A minibinder for a toxin C-terminal domain from Eubacteriales

A tyrosine in a loop is the most distinctive residue of this site, offering a broad ring for nonpolar side chains to lean on. The target is a toxin C-terminal domain-containing protein from Eubacteriales, possibly just one domain of it, and the binder is a helical protein of 80 residues. Every structure and binding effect described here is computed, not measured.

Target sequence: MTKQRQIRIKYTNKEIKQVAAELGHTLTNYRTFNDQLIFTDGKNFISHDIDQHNGGFWKVAKSVKKLNSKDKRYGTFSRDLKTRIGG

Starting binder: MSLEEKVLEKMAREFAKKAKEKGIETTEEEMREVGMQALEMMLKSGEFSKEELLNDKNGQMILVSTAIAELREKKEAENQ

Structure prediction before any mutation:
């Protein structure tokens, strides 16, 4: 049980859906180019950052198209969406 | 050929490759059907144009991934 907190956790789609719902985001019919779920709150679009190599949980952008462009997205964000971690 | 046909033709190999990677059994006819449905959805969104999808790699890969998700959902519904 506690040992899983000490390693990087891969989240299932079900778990990611739950986290997004807690943040007021709903699932879209779109996917990222690397097959991740895309959610929206009507203003922004988010998808889970599966690499998490910079500590970010969410990729965030103004549109589905921009979400899939490193140069066009707002960046990567913390799990609660309150802190920008990187690009 | 039309721009829609060019987009789908360009995506056909990527679509087939990803379907195989995901273990999804499908046919050429089914891939065209699902690909057109995804394309129509993307065009209707206002974010993409046919010309952008012909030339924009990011849009093309979004089309493929979106269509594959739709294909998987279709196959799961048919098997229930």
């Amino acid at each position: 049980m506690t040992k899983q907190r000490q390693i990087r956790i891969k989240y299932t789609n079900k778990e990611i859906k739950q986290v997004a719902a807690e943040l007021g985001h709903t699932l879209t019919n779109y996917r990222t180019f690397n097959d991740q779920l895309i959610f929206t709150d009507g203003k922004n679009f988010i998808s889970h950052d599966i690499d998490q190599h910079n500590g970010g949980f969410w990729k965030v952008a103004k549109s589905v198209k921009k979400l899939n462009s490193k140069d066009k997205r707002y960046g990567t964000f913390s799990r609660d969406l309150k802190t920008r971690i990187g690009g | 050929m039309s721009l829609e046909e060019k987009v789908l033709e360009k995506m056909a190999r990527e679509f087939a490759k990803k379907a195989k990677e995901k273990g999804i059994e499908t046919t050429e006819e089914e891939m065209r059907e699902v690909g057109m449905q995804a394309l129509e959805m993307m065009l209707k969104s206002g974010e993409f144009s046919k010309e952008e999808l012909l030339n924009d790699k990011n849009g093309q890969m979004i089309l493929v991934s979106t269509a594959i998700a739709e294909l998987r959902e279709k196959k799961e519904a048919e098997n229930q």

The target's loop runs from N29 through Y30, R31, T32 and F33 to D35. Binder helix 4 lies along it, M41 and M42 of helix 2 rest on Y30, and K18 and K22 of helix 1 form salt bridges with D35. A second target patch comprises S63 and the helical residues V64, K65 and N68; there, binder E47, F48 and E52 gather around K65. Each candidate is compared with the parent sequence, meaning the best design so far.

The first candidate carries K22R and E73I, which are predicted to destabilize the complex severely. In the parent, binder K22 pairs with target D35, and E73 in helix 4 with target R31. Arginine keeps its charge, but isoleucine cannot form a salt bridge. The candidate has no reliable pose, so its contacts are unknown.

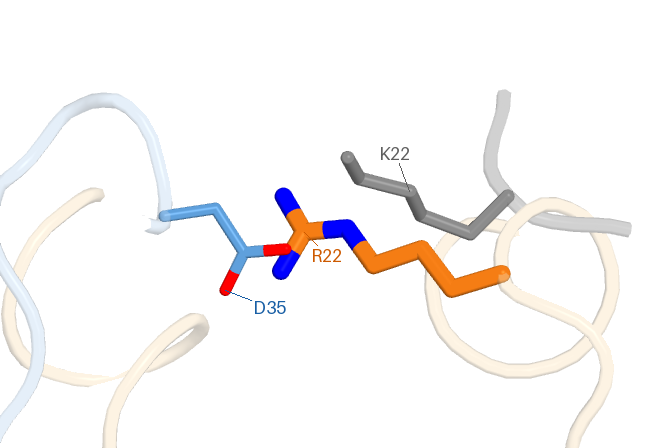
K22R near target D35, with the old side chain in gray, the new one in orange and the target in blue, as in the other close-ups. Dashes in these pictures mark polar contacts in a single prediction; the description keeps to bonds found in a majority of the models.

The binder is next changed by M41Y and E47Q, and the prediction is a major impairment. M41 lies against target N29 and Y30, while loop residue E47 touches S63 and hydrogen bonds with K65, using the backbone on both sides. A bulkier ring at 41 or the lost charge at 47 could be responsible, but no trustworthy structure emerges.

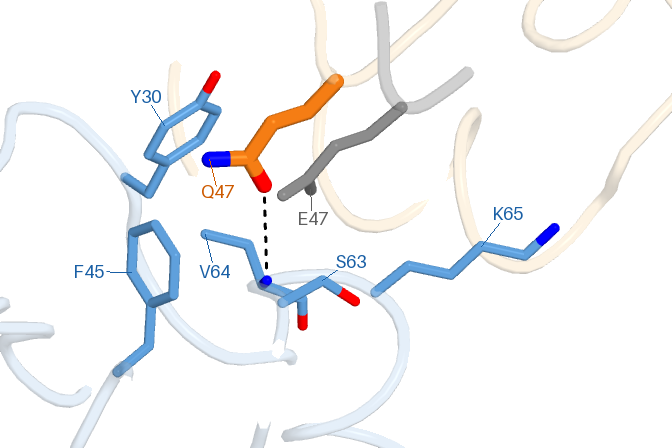
E47Q with target S63, V64 and K65.

With E47K and F48R, predicted binding weakens sharply. Both original residues sit in the binder loop and contact target K65. Placing positive charges beside that lysine plausibly causes repulsion, although the model cannot place this candidate with confidence.

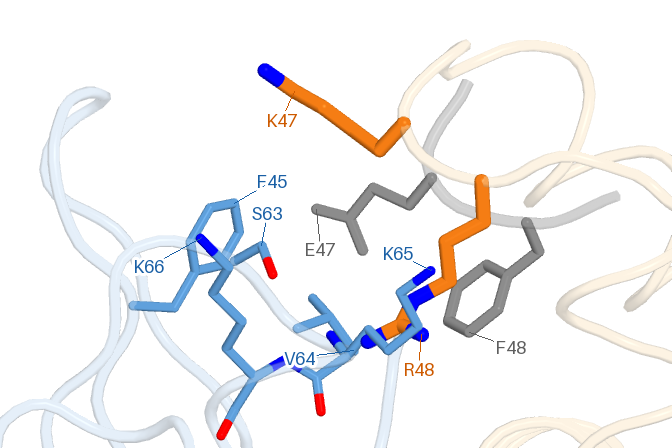
E47K and F48R laid onto the parent's pose, near target S63, V64 and K65.

After G59F and T66S, both in helix 4, modelled binding moves far upward. G59 has no lasting target contact, whereas F59 lies against target K65. A lysine's long hydrocarbon stem makes a good partner for a ring, and phenylalanine also suits a helix better than glycine. S66 keeps threonine's hydrogen bond to the R31 backbone and touches Y30. Either mutation may contribute, and this candidate becomes the parent.

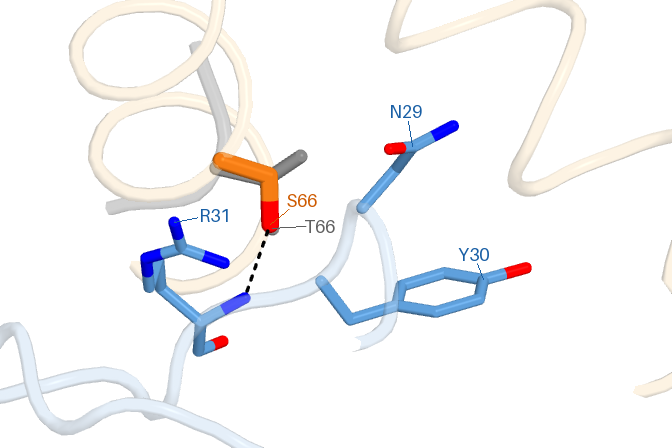
T66S with target N29, Y30 and R31.

The expected effect of E21K and Q60M is that binding gets stronger. Neither position 21 in helix 1 nor position 60 in helix 4 steadily touches the target, before or after, so contacts do not explain the gain. Both mutations join the parent. In its model, binder F59 reaches target N68 as well as K65, and N58 and I62 rest on F33.

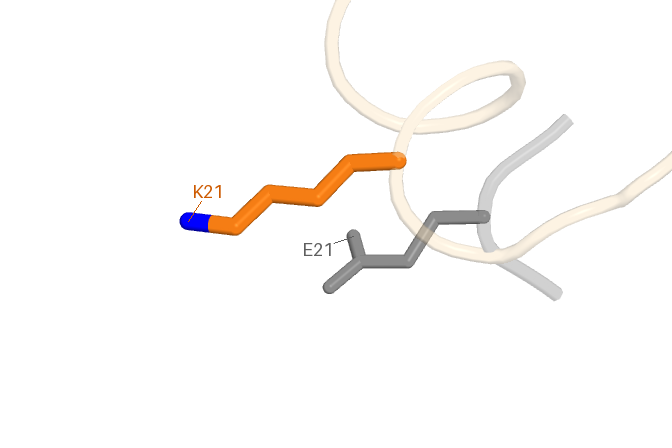
E21K, with no target residue close enough to be drawn.

F48K and N58S have the predicted consequence of greatly weakened binding. The first replaces the ring against target K65 with a like charge, and the second shortens a helix 4 side chain resting on F33. Repulsion is again a reasonable guess, with no dependable pose to check it against.

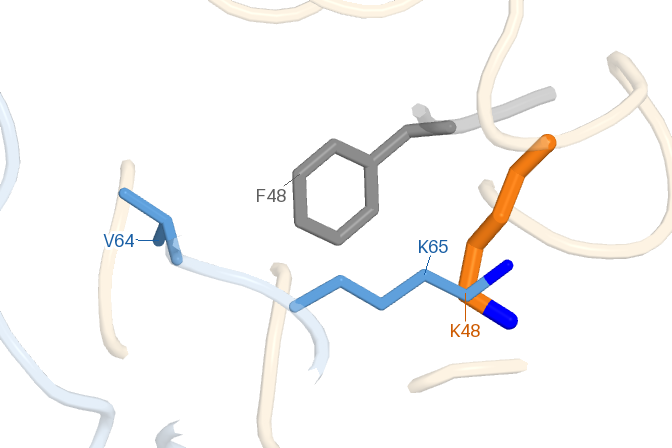
F48K laid onto the parent's pose, near target V64 and K65.

Together, M41K and S66M strongly destabilize the modelled complex. Binder K41 only grazes target N29 and Y30, where methionine sat snugly. M66 touches Y30 but lacks serine's hydrogen bond to the R31 backbone, having no hydroxyl to donate it. Binder M42 also leaves Y30, suggesting that the packing around the tyrosine is disturbed.

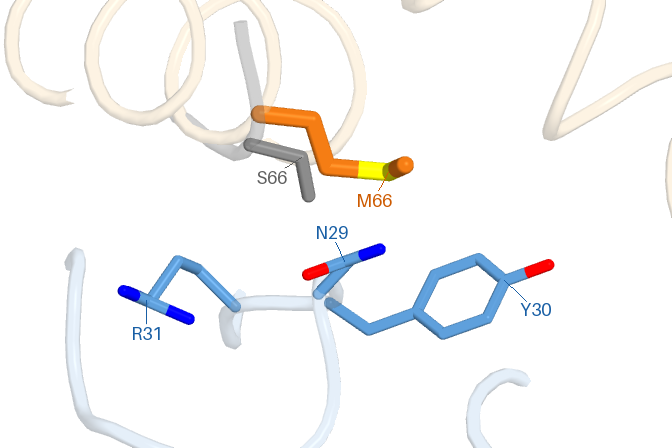
S66M with target N29, Y30 and R31.

When the binder is changed by M42F and F59W, a predicted impairment follows. F42 still meets target Y30, and W59 still meets K65 and N68, but binder M61 loses contact with F33. The larger side chains may nudge helix 4 out of position without reaching any new partner.

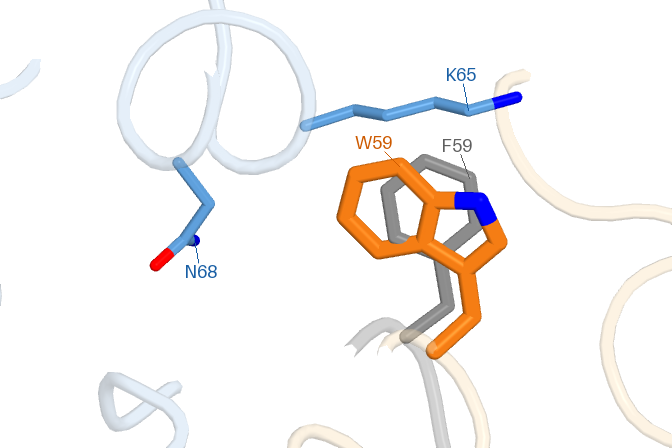
F59W with target K65 and N68.

With S45P and E47D, computed binding weakens greatly. Binder S45, in helix 2, only brushes target Y30, but proline removes a backbone hydrogen bond donor and may distort the helix. Aspartate keeps the charge of E47 with less reach toward S63 and K65, both hydrogen bond partners in this parent. Without a credible pose, both explanations remain conjecture.

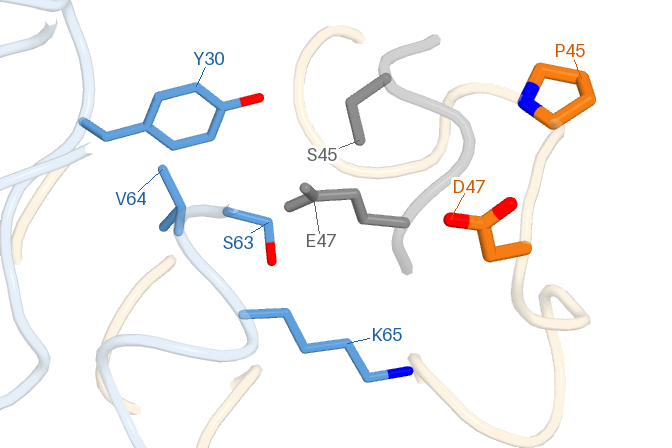
E47D and S45P laid onto the parent's pose, near target Y30, S63, V64 and K65.

Per the model, binding after N58K and S65N moves neither appreciably up nor down. K58 rests on target F33 as asparagine did. Binder N65, in helix 4, keeps serine's hydrogen bonds to the T32 and F33 backbone; it gives up the hydrogen bond to D35 but still touches that residue, and adds contact with R31. The trade appears even, and the parent stays.

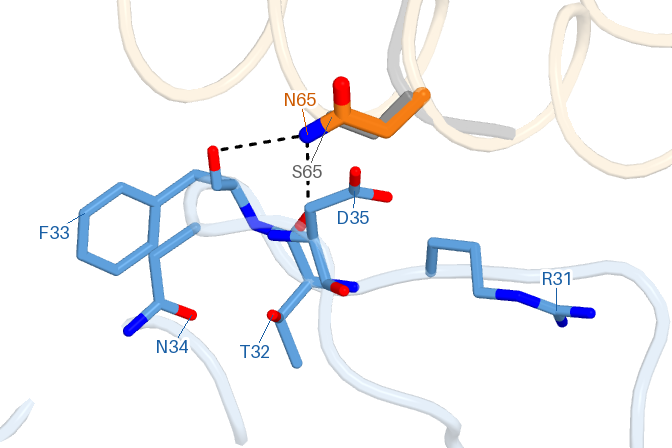
S65N with target R31, T32, F33 and D35.

The predicted effect of F48Y and F59W is that binding gets weaker. Binder Y48 loses steady contact with target K65, and W59 shifts from K65 and N68 to V64 and K65. Elsewhere, binder K18 hydrogen bonds to the F33 backbone, the M41 backbone bonds to Y30, and I62 touches T32. However, M42 leaves Y30 and the E47 backbone releases K65. New contacts, it seems, need not make up for those they displace.

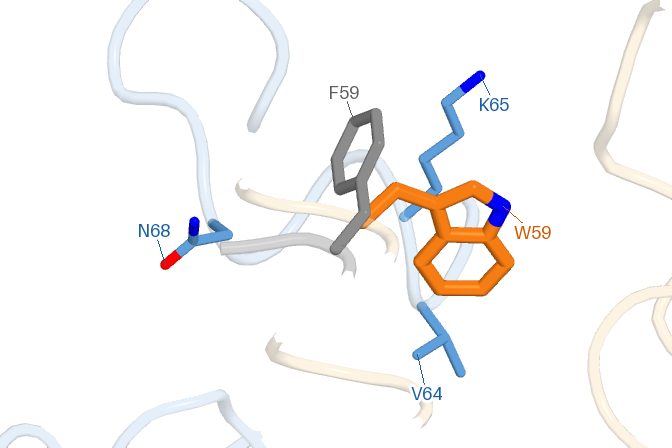
F59W with target V64, K65 and N68.

The modelled consequence of N58F and I62A is roughly preserved binding. In helix 4, F58 keeps target F33 and reaches K70, while the smaller A62 keeps N68 but lets go of F33. Binder F48 gains contact with V64, and E47 loses its hydrogen bond to S63. Added bulk at one position may offset its removal a turn away. Neither mutation is kept.

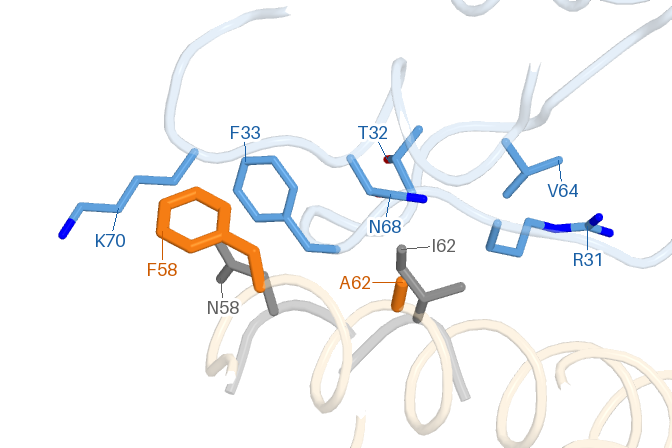
I62A and N58F with target F33, V64, N68 and K70.

M41F and F48Y are predicted to destabilize the complex greatly. Binder F41 keeps target Y30 but loses N29. Y48 stays against K65, yet its neighbor E47 loses its hydrogen bond to S63 and its packing on S63 and K65. A rigid ring may fit the target loop less well than flexible methionine, though the added hydroxyl at 48 could also matter.

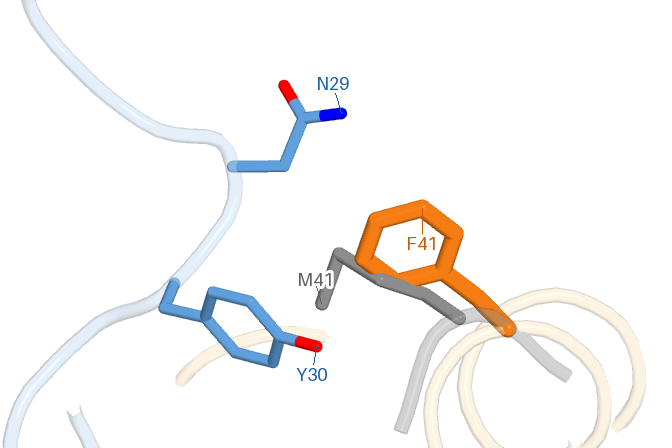
M41F with target N29 and Y30.

Changing the binder by F59A and S66T brings a computed impairment. Alanine is too short to keep the contacts of F59 with target K65 and N68. T66 retains the hydrogen bond to the R31 backbone and touches Y30, and binder K18 gains a hydrogen bond to the F33 backbone. Since position 66 still does its job, the missing ring is the likelier cause, though it is not tested alone.

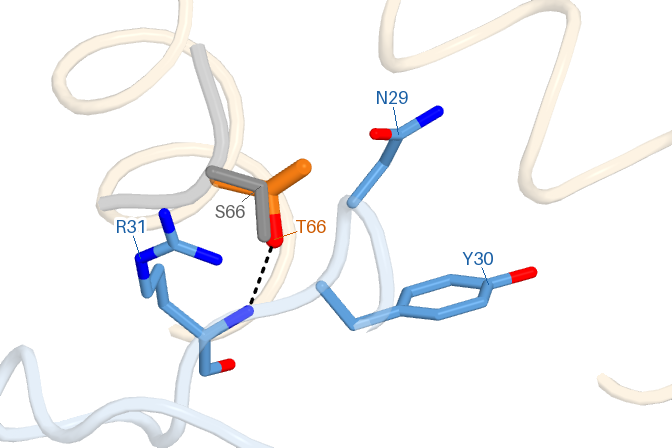
S66T with target N29, Y30 and R31.

With M41L and I62L, predicted binding falls steeply. Binder L41 holds target Y30 but not N29, L62 trades F33 for V64 while keeping N68, and E47 no longer packs against S63. Both mutations preserve nonpolar character, so shape probably matters here: leucine branches where methionine is straight, and branches farther out than isoleucine.

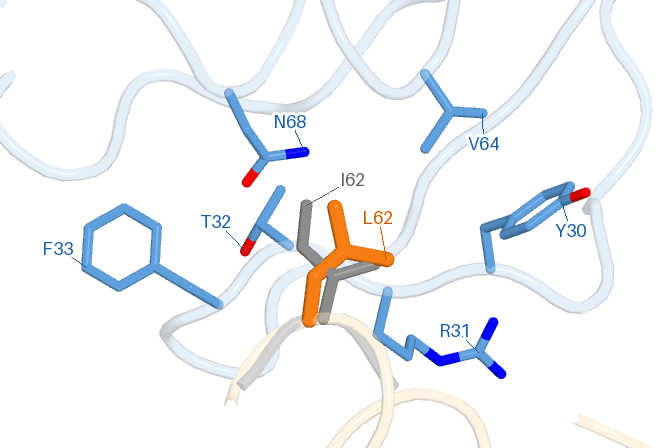
I62L with target F33, V64 and N68.

After F59H and M61I, the model puts binding far lower. Histidine offers a smaller, more polar ring to target K65 and N68. Isoleucine replaces the helix 4 methionine on F33 with a shorter, branched side chain. Either might loosen the packing, but the pose is too uncertain to tell.

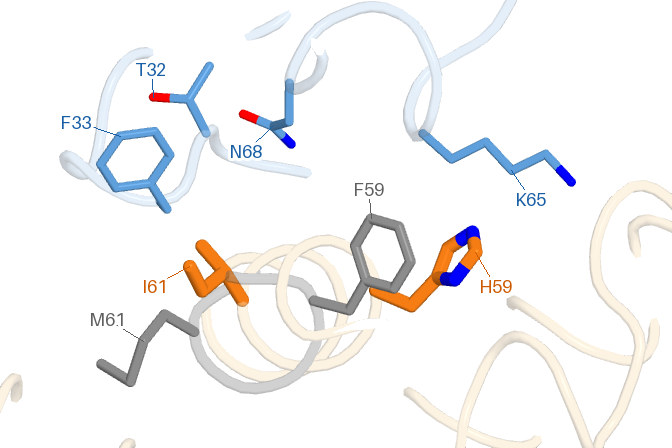
F59H and M61I with target F33, K65 and N68.

The expected effect of E47K and S65Q is much weaker binding. Binder K47 reverses the charge next to target K65. Binder Q65 may be too long for the place where serine and asparagine both bond to the T32 and F33 backbone. No convincing pose is available to separate these possibilities.

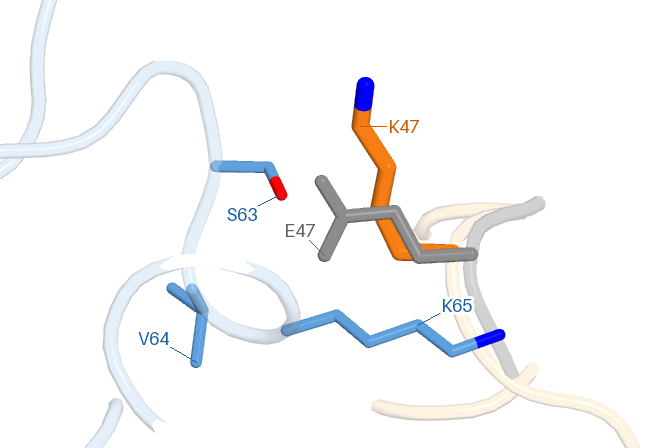
E47K laid onto the parent's pose, near target S63, V64 and K65.

K22E and E47K have the computed consequence of drastically weakened binding. Binder E22 puts an acid where lysine paired with target D35, and K47 puts a base by target K65. Each would be expected to turn attraction into repulsion, although the model again settles on no definite arrangement.

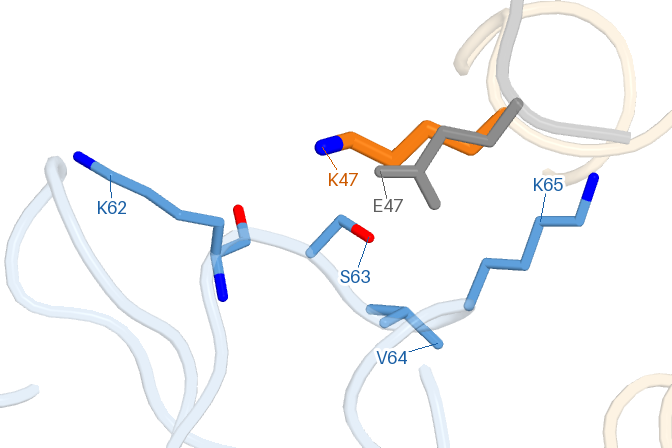
E47K laid onto the parent's pose, with target K62, S63, V64 and K65.

The best design overall carries G59F, T66S, E21K and Q60M. It is predicted to bind far better than the starting binder, with a confidently modelled interface.

Final binder: MSLEEKVLEKMAREFAKKAKKKGIETTEEEMREVGMQALEMMLKSGEFSKEELLNDKNFMMILVSSAIAELREKKEAENQ

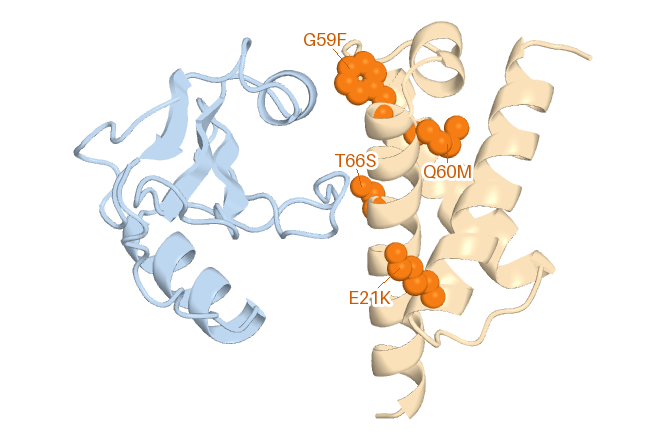
The final complex, with the target in pale blue, the binder in pale orange and the side chains that differ from the start as orange spheres.

Around target K65, the predictions favor acids and nonpolar rings together: binder E47 for hydrogen bonds, E52 for a salt bridge, and phenylalanines at 48 and 59 for packing. Along the target loop, they favor methionines at binder 41 and 42 against Y30, with M61 and I62 on F33. Small polar side chains suit binder 65 and 66, where they bond to the target backbone, and lysines at 18 and 22 complement D35. Position 58 appears more tolerant, and K21 and M60 accompany a predicted gain without steady target contact.

The predictions argue against positive charges at binder 47 or 48, against replacing E47 or M41, against long side chains at 65 or 66, and against exchanging F59 for tryptophan, histidine or alanine. Because every mutation is tried alongside another, these preferences are inferences from recurring patterns.